# Designing an antibody Fv against ribosomal protein uL22

Our target is large ribosomal subunit protein uL22, from Bacteria candidate phyla.

Target sequence: MQAVAHTKYTRISSKKAVIVADLVRGMSIPEALNTLQFTPKKAARILYKLVHSATSNAISKIGETKLTEDDFIIKEIRVNGGPMIKRNQPRARGRAFLIRKRMSHITVVVETK

Starting Fv: VH: EVQLVESGGGLIQPGGSLRLSCVVSGFTFSKYLMSWIRQAPGKGLEWVSVINLSGNAKYADSVKGRFTISRDSSQNTLYLQMNSLRAEDTAVYYCARLLYKFDAWGQGTLVTVSS VL: DIQMTQSPSPLSASVGDRVTITCQASQDIEDGLNWYQQKPGKAPKLLIHDADELHAGVPSRFSGSGSGTDFTFTISSLQPEDIATYYCQQADSYPLTFGGGTKVEIK

Predicted structure:
Amino acid sequence: MQAVAHTKYTRISSKKAVIVADLVRGMSIPEALNTLQFTPKKAARILYKLVHSATSNAISKIGETKLTEDDFIIKEIRVNGGPMIKRNQPRARGRAFLIRKRMSHITVVVETK
Amino acid sequence: EVQLVESGGGLIQPGGSLRLSCVVSGFTFSKYLMSWIRQAPGKGLEWVSVINLSGNAKYADSVKGRFTISRDSSQNTLYLQMNSLRAEDTAVYYCARLLYKFDAWGQGTLVTVSS
Amino acid sequence: DIQMTQSPSPLSASVGDRVTITCQASQDIEDGLNWYQQKPGKAPKLLIHDADELHAGVPSRFSGSGSGTDFTFTISSLQPEDIATYYCQQADSYPLTFGGGTKVEIK
Repeated sequence: MQAVAHTKYTRISSKKAVIVADLVRGMSIPEALNTLQFTPKKAARILYKLVHSATSNAISKIGETKLTEDDFIIKEIRVNGGPMIKRNQPRARGRAFLIRKRMSHITVVVETK
Repeated sequence: EVQLVESGGGLIQPGGSLRLSCVVSGFTFSKYLMSWIRQAPGKGLEWVSVINLSGNAKYADSVKGRFTISRDSSQNTLYLQMNSLRAEDTAVYYCARLLYKFDAWGQGTLVTVSS
Repeated sequence: DIQMTQSPSPLSASVGDRVTITCQASQDIEDGLNWYQQKPGKAPKLLIHDADELHAGVPSRFSGSGSGTDFTFTISSLQPEDIATYYCQQADSYPLTFGGGTKVEIK
């Protein structure tokens, strides 16, 4: 039994998100949440919410009141690059420079042990 | 209502020891990282230590080996054991909860280390 | 360790002025920056998290912006109750670090 959570257009580079995703791939849900909570990176905060959401979706989908987070593992985390937002930022010397803001689409799949 | 109440501060000689306590209420203690932050008189804020749900801890370099953070979930209490105290440890010590931000703080307890 | 540099410090302004405080990180912290207000004799209070997200119950005259290494905190119209010291804090890596603070006074 699997459930999924997605987030799109998240302001994080795919490279930075993959680094954090690699910390928790294949972990049980309690281990993953503890690891993410203790990791002070933006990507960890995003993944923490996403893992929790995917697990809650799975529990609701099965409908059993005895299932908890302990009954699930992370099956998959996919991180795909999204559009890059380009901005000009004015500078004191009268020259703008380009700021590149990376985005990612992140998918978490959880399943029963 | 979220509350964090520190106690255990006082005047101590250099080389002495104190244990600070922080009793919390109004939230699920076991769901949050807990941290100590200190502020020397007239100075800025300095992070001291954090403890996770499993009891693993991290420390500022200035206190490593001298301070020990611990938590007792049955008592809803966070502790800071401070050994080998130095004059530069003089500060108000705040207890705070942490989930990527310090969104609740105690009012602090003063530790003065002076001869 | 990530160094956080705040300016100005101190800052004097009149009621109704726009007040701007800057914070610079020694390395890229994306939007992992929080802002706190501390009044004399009181604990700090969270105002803004993740660079630009207003914490619940905080008046809308407070705002934040920035990403990467350069961050700005703004009070759009200074009120008498805004006399306080303001701190930035990076939430990107341990050790967690604070800026040196900016004391805002009414002139």

Every structure and every effect on binding here is a computed estimate, untested by experiment.

## CDR-L3 and its heavy-chain neighbors

We begin with L:A91E, and the predicted verdict is that it destabilizes binding. H: and L: mark the antibody's heavy and light chains, each numbered sequentially, while target residues have no prefix.

L:A91 sits in CDR-L3 and only grazes P40. With glutamate there, the model cannot place the antibody with confidence, so we have no new contacts to inspect. One plausible reading is that a carboxylate gives up water beside a nonpolar proline ring and gets little in return. We keep the starting design.

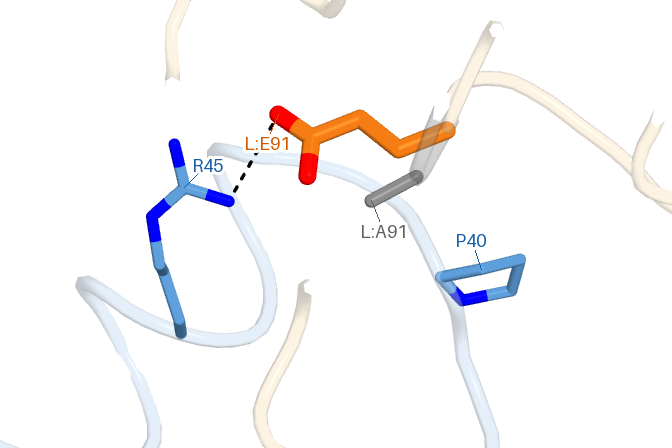
L:A91E near P40 and R45, with the old side chain in gray, the new one in orange and target residues in blue. These views use one predicted model apiece and draw its polar contacts as dashes; only those that persist from model to model count as bonds in the text.

After H:K58G/L:D92P, the binder is expected to show a large loss in affinity relative to the starting design. H:K58, in CDR-H2, rests against F38, and L:D92, in CDR-L3, forms a salt bridge with K41. Glycine has no side chain to cover an aromatic ring, and proline has no charge to offer a lysine, besides constraining the backbone. No reliable pose emerges, and either mutation could be responsible.

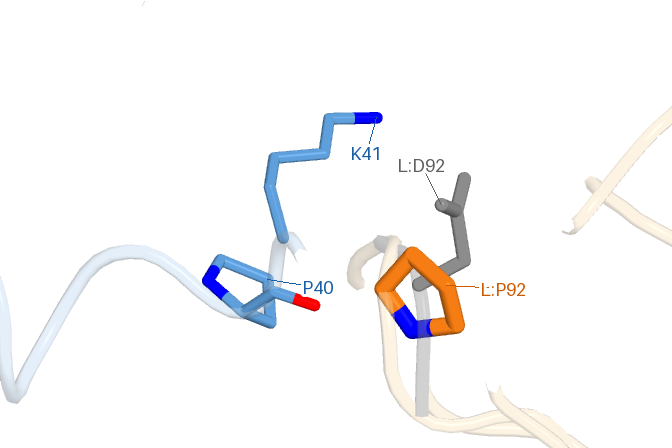
L:D92P near P40 and K41, with the candidate laid onto the earlier design's pose.

For H:L33Y/H:Y100W, we would class the predicted affinity as severely compromised. H:L33, in CDR-H1, lies against Q37 and F38. H:Y100, in CDR-H3, hydrogen-bonds to the backbone of L36 and contacts Q37, P40 and R45. Notice that both mutations add bulk around the same target residue, Q37. Crowding is a reasonable guess, but the resulting pose is too uncertain to confirm it, and we set the pair aside.

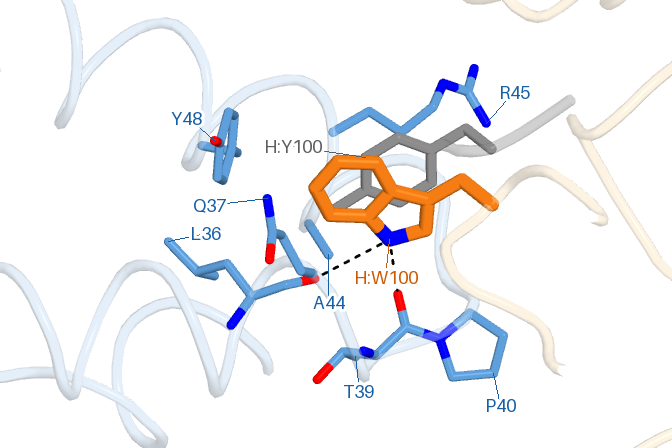
H:Y100W with L36, Q37, P40, R45 and neighboring target residues.

## CDR-L1 and the residues around F38

Once we make L:D31N, binding is expected to decrease relative to the starting design. This aspartate in CDR-L1 forms salt bridges with K42 and R45. Asparagine has nearly the same shape and can still make hydrogen bonds, but it is neutral, so this is a fairly clean test of charge. Although the candidate has no dependable pose, the likely lesson is that these basic residues need an acidic partner. The aspartate stays.

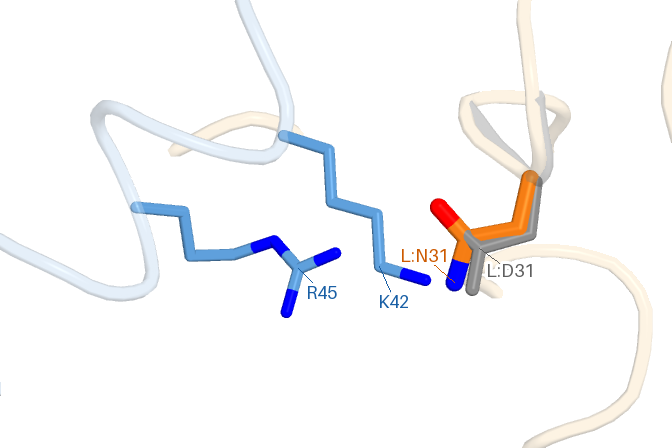
L:D31N near K42 and R45, with the candidate overlaid on the earlier pose.

Carrying L:E30R/L:Y94R, the antibody is predicted to bind far worse than the starting design. L:E30, in CDR-L1, pairs with K16, and L:Y94, in CDR-L3, lies against F38 and P40. The first mutation turns an attractive charge pair into a potentially repulsive one, and the second brings a charge to a nonpolar patch. The model finds no convincing arrangement for the complex, and we cannot divide the blame.

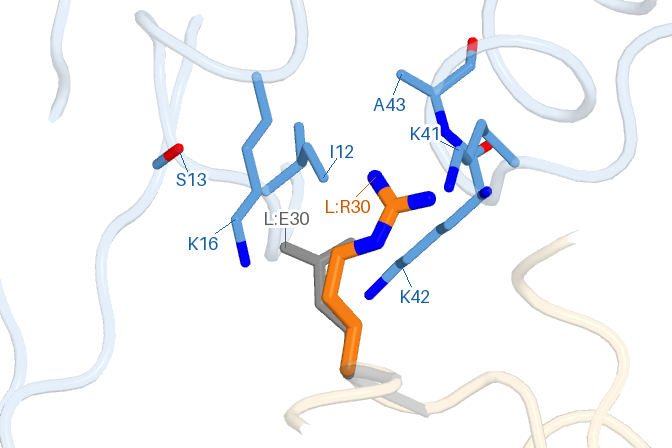
L:E30R near K16, K41 and K42, superimposed on the earlier pose.

According to the model, H:N52Q/L:Y94R moves binding sharply downward from the starting design. H:N52, in CDR-H2, also touches F38, and glutamine holds the same amide one carbon farther out. This candidate therefore disturbs the surroundings of F38 from both chains, and its pose is unresolved. The recurrence of L:Y94R makes that mutation a suspect, though neither pair isolates it. Our starting design still stands.

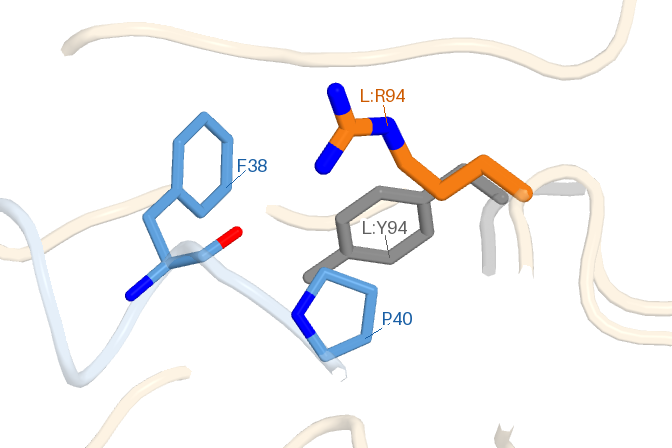
L:Y94R beside F38 and P40, shown on the earlier design's pose.

## Heavy-chain position 33 and the light-chain loops

Next comes H:L33V/L:S93A, and the computed verdict is that it stabilizes binding. Valine keeps the contacts that leucine made with Q37 and F38, and the backbone at H:33 now hydrogen-bonds to Q37. Perhaps the shorter side chain lets the loop settle closer. In CDR-L3, L:S93 only brushed P40 and K41, and alanine just brushes P40.

The clearer structural change is in the heavy chain, but the mutations arrive together and share the credit. We carry both forward as the best design so far.

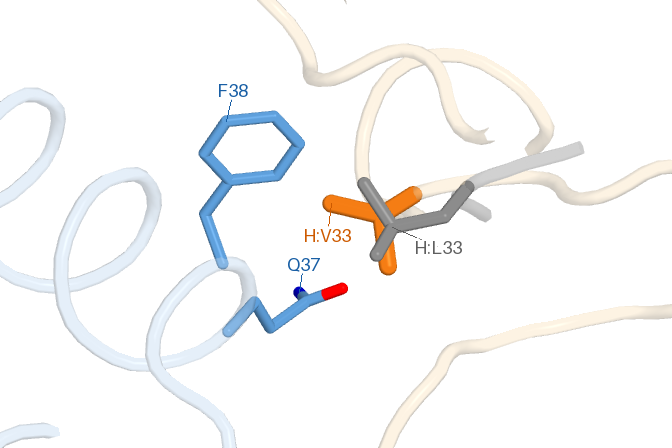
H:L33V beside Q37 and F38.

After L:E30K/L:A93Y, the model anticipates a large loss in affinity relative to the best design so far. Lysine at L:30 gives up the salt bridge with K16 and faces it with a like charge. Tyrosine at L:93 puts a large ring where alanine scarcely reached P40. The pose is again uncertain. Both charge reversals at L:30 have now fared badly, which fits a preference for acid there, although each came with another mutation.

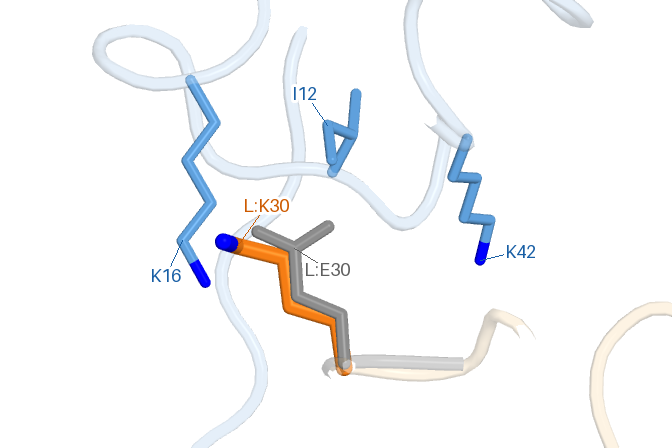
L:E30K near I12, K16 and K42, overlaid on the earlier pose.

With H:V33W/H:A57R, predicted affinity is heavily compromised compared with the best design so far. H:V33 has its side-chain contacts with Q37 and F38 and its backbone hydrogen bond to Q37, whereas H:A57, in CDR-H2, has no consistent contact with the target. We get no trustworthy pose. Taken with the earlier tyrosine, this suggests that H:33 has little room for an aromatic ring, but we cannot clear the added arginine. Valine and alanine both remain.

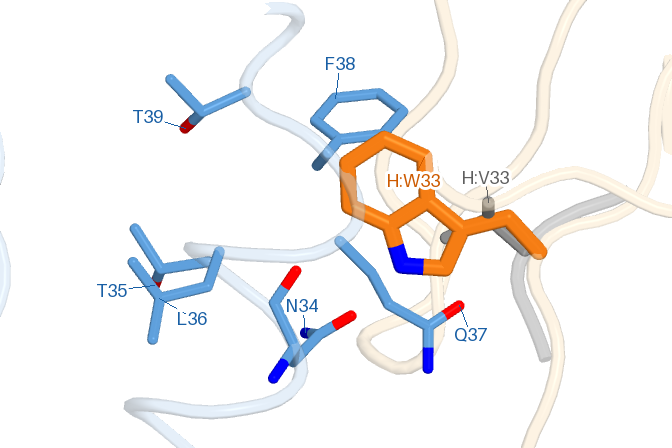
H:V33W near N34, Q37 and F38, with the candidate placed on the earlier pose.

## CDR-L3 along F38, P40 and K41

Once L:A91M is introduced, binding is expected to increase relative to the best design so far. Alanine made only glancing contact with P40 and R45, while methionine packs properly against P40. Over in the heavy chain, H:Y100 also gains contact with A44.

Compare this with glutamate at the same position. Both side chains are longer than alanine, but methionine is uncharged and flexible, so we can infer that the space beside P40 rewards nonpolar filling. L:M91 joins the best design so far.

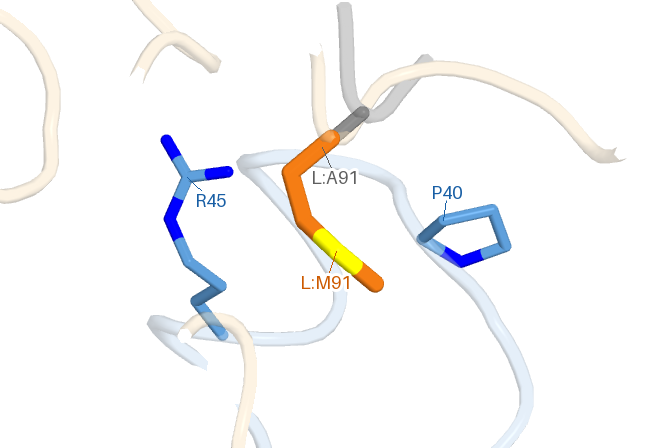
L:A91M beside P40 and R45.

Carrying L:D92E, the antibody is predicted to bind about as well as the best design so far. Glutamate preserves both the salt bridge with K41 and the hydrogen bond from the binder's backbone to that residue. Elsewhere, L:D50 in CDR-L2 loses some packing against R45. A flexible lysine can presumably accommodate an acid of either length. With no clear gain, we retain aspartate.

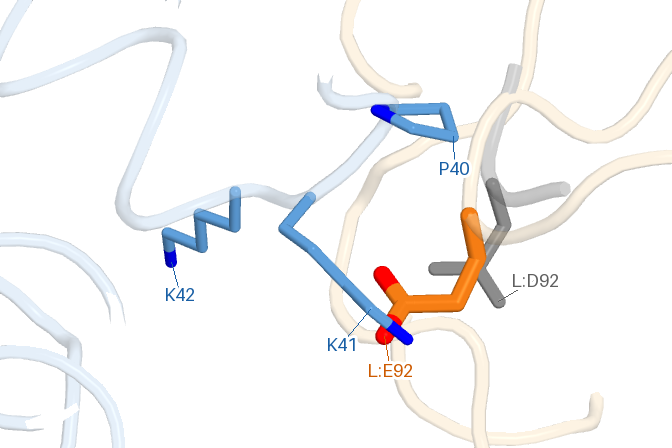
L:D92E with P40, K41 and K42.

For L:Y94R alone, modeled binding moves steeply downward from the best design so far. Tyrosine hydrogen-bonds to the backbone of F38 and lies against P40. Arginine keeps both interactions and even packs against F38, so the contacts do not explain the loss. It may be costly to bring a positive charge to this nonpolar spot on an otherwise basic surface.

We keep tyrosine. We also learn that this mutation could have been enough to sink the two earlier pairs containing it, so those tell us little about L:E30R or H:N52Q.

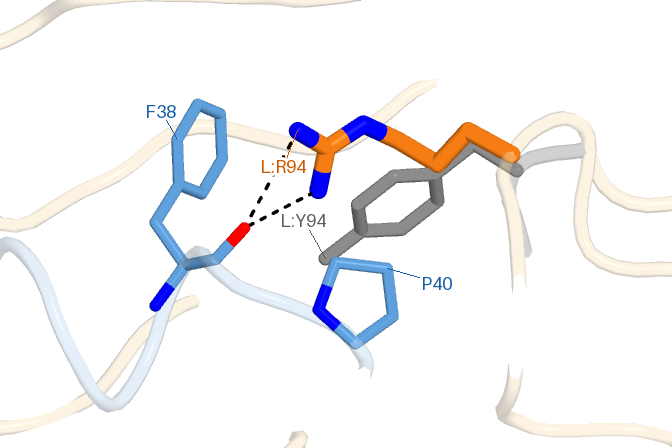
L:Y94R beside F38 and P40.

## The heavy-chain loops from N34 to Y48

Turning to H:L53F, the predicted verdict is neutral for binding. This CDR-H2 leucine touches N34 and hydrogen-bonds to it through its own backbone. Phenylalanine does the same and also reaches Q37. That extra contact brings no evident benefit, perhaps because a ring gains little from resting against a polar amide. Leucine stays in the best design so far.

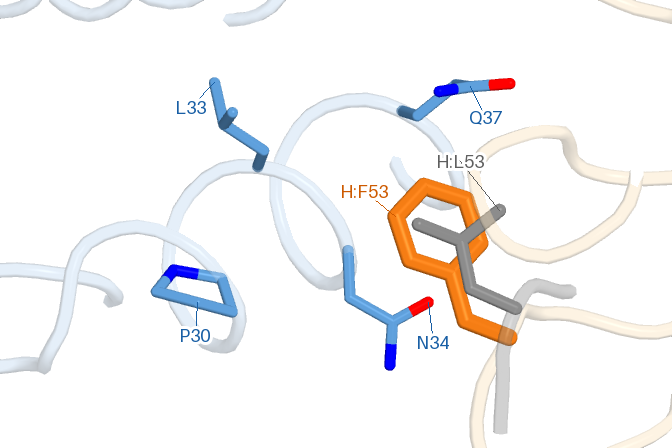
H:L53F with the target's P30, L33, N34 and Q37.

After H:Y32K/H:Y100R, we expect a large loss in affinity relative to the best design so far. At H:32, in CDR-H1, little changes: tyrosine skims Q37, and lysine skims Q37 and Y48. H:Y100, however, is by now well embedded, contacting Q37, A44, R45 and Y48 and hydrogen-bonding to the backbones of L36 and A44.

Arginine retains only the contact with R45, which puts two positive charges close together. Lost packing and repulsion at H:100 are the likelier explanation, though the lysine may contribute. We take neither mutation.

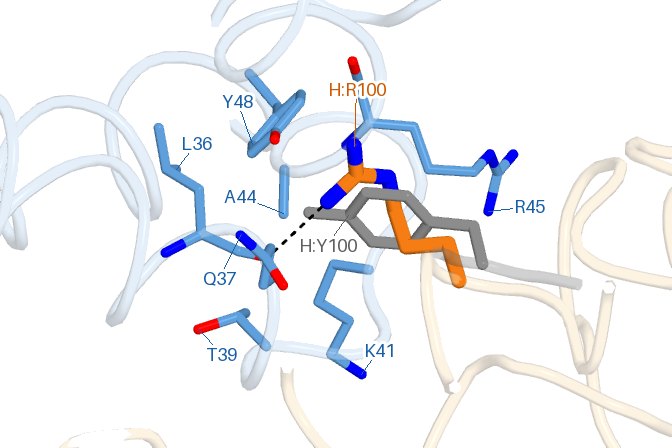
H:Y100R among L36, Q37, A44, R45 and Y48.

With H:Y100F, predicted affinity is improved over the best design so far. Removing the hydroxyl sacrifices the hydrogen bonds to L36 and A44, yet the ring stays against Q37, A44, R45 and Y48 and now packs against L36 too. The backbone of L:M91 gains a hydrogen bond to R45, while L:D50 loses packing against that residue.

Why might giving up hydrogen bonds help? A buried hydroxyl must first shed its water, and its new bonds may not repay that cost. The site appears to favor a plain nonpolar ring, and we keep phenylalanine.

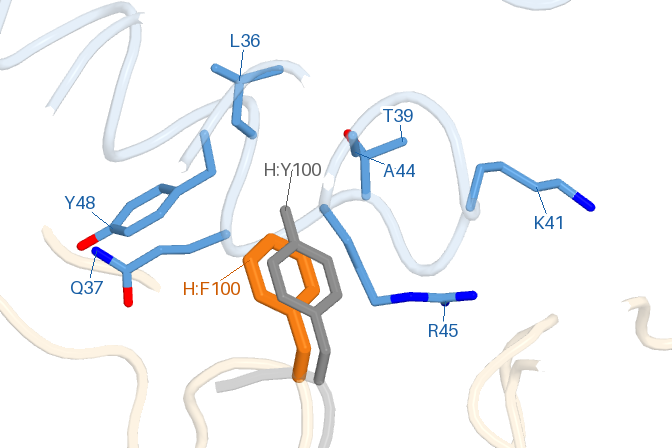
H:Y100F among L36, Q37, A44, R45 and Y48.

## What uL22 wants from a binder

The best design overall combines H:L33V/H:Y100F/L:A91M/L:S93A. It has a confidently modeled interface and is predicted to bind far better than the starting Fv.

Final Fv: VH: EVQLVESGGGLIQPGGSLRLSCVVSGFTFSKYVMSWIRQAPGKGLEWVSVINLSGNAKYADSVKGRFTISRDSSQNTLYLQMNSLRAEDTAVYYCARLLFKFDAWGQGTLVTVSS VL: DIQMTQSPSPLSASVGDRVTITCQASQDIEDGLNWYQQKPGKAPKLLIHDADELHAGVPSRFSGSGSGTDFTFTISSLQPEDIATYYCQQMDAYPLTFGGGTKVEIK

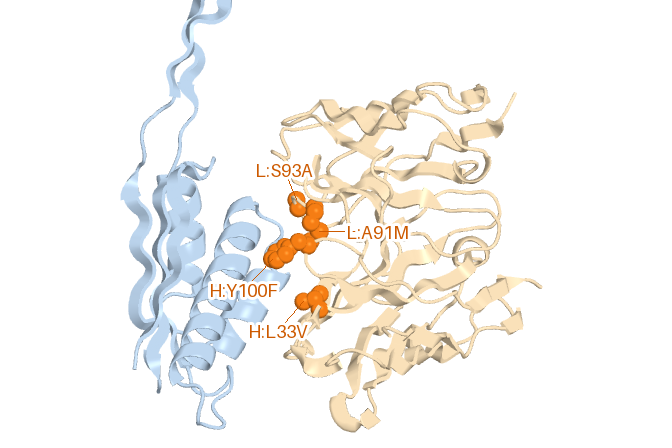
The whole final complex, with the target in pale blue, the binder in pale orange and side chains that differ from the start as orange spheres.

At the center, the predictions favor well-fitted, uncharged side chains: phenylalanine at H:100 against L36, Q37, A44, R45 and Y48, methionine at L:91 against P40, and tyrosine at L:94 beside F38 and P40. A compact valine at H:33 suits Q37 and F38, although it was only tested together with alanine at L:93. H:V50, H:N52 and H:K58 complete the cover over F38.

Around that center, the predictions favor acids facing the target's basic residues: L:E30 for K16, L:D31 for K42 and R45, L:D50 for R45, and either aspartate or glutamate at L:92 for K41.

The clearest things to avoid are neutralizing L:31, putting glutamate at L:91 and putting arginine at L:94. Paired mutations also argue, less firmly, against positive charge at L:30 or H:100 and large rings at H:33. Overall, the predictions favor a snug nonpolar core bordered by negative charge.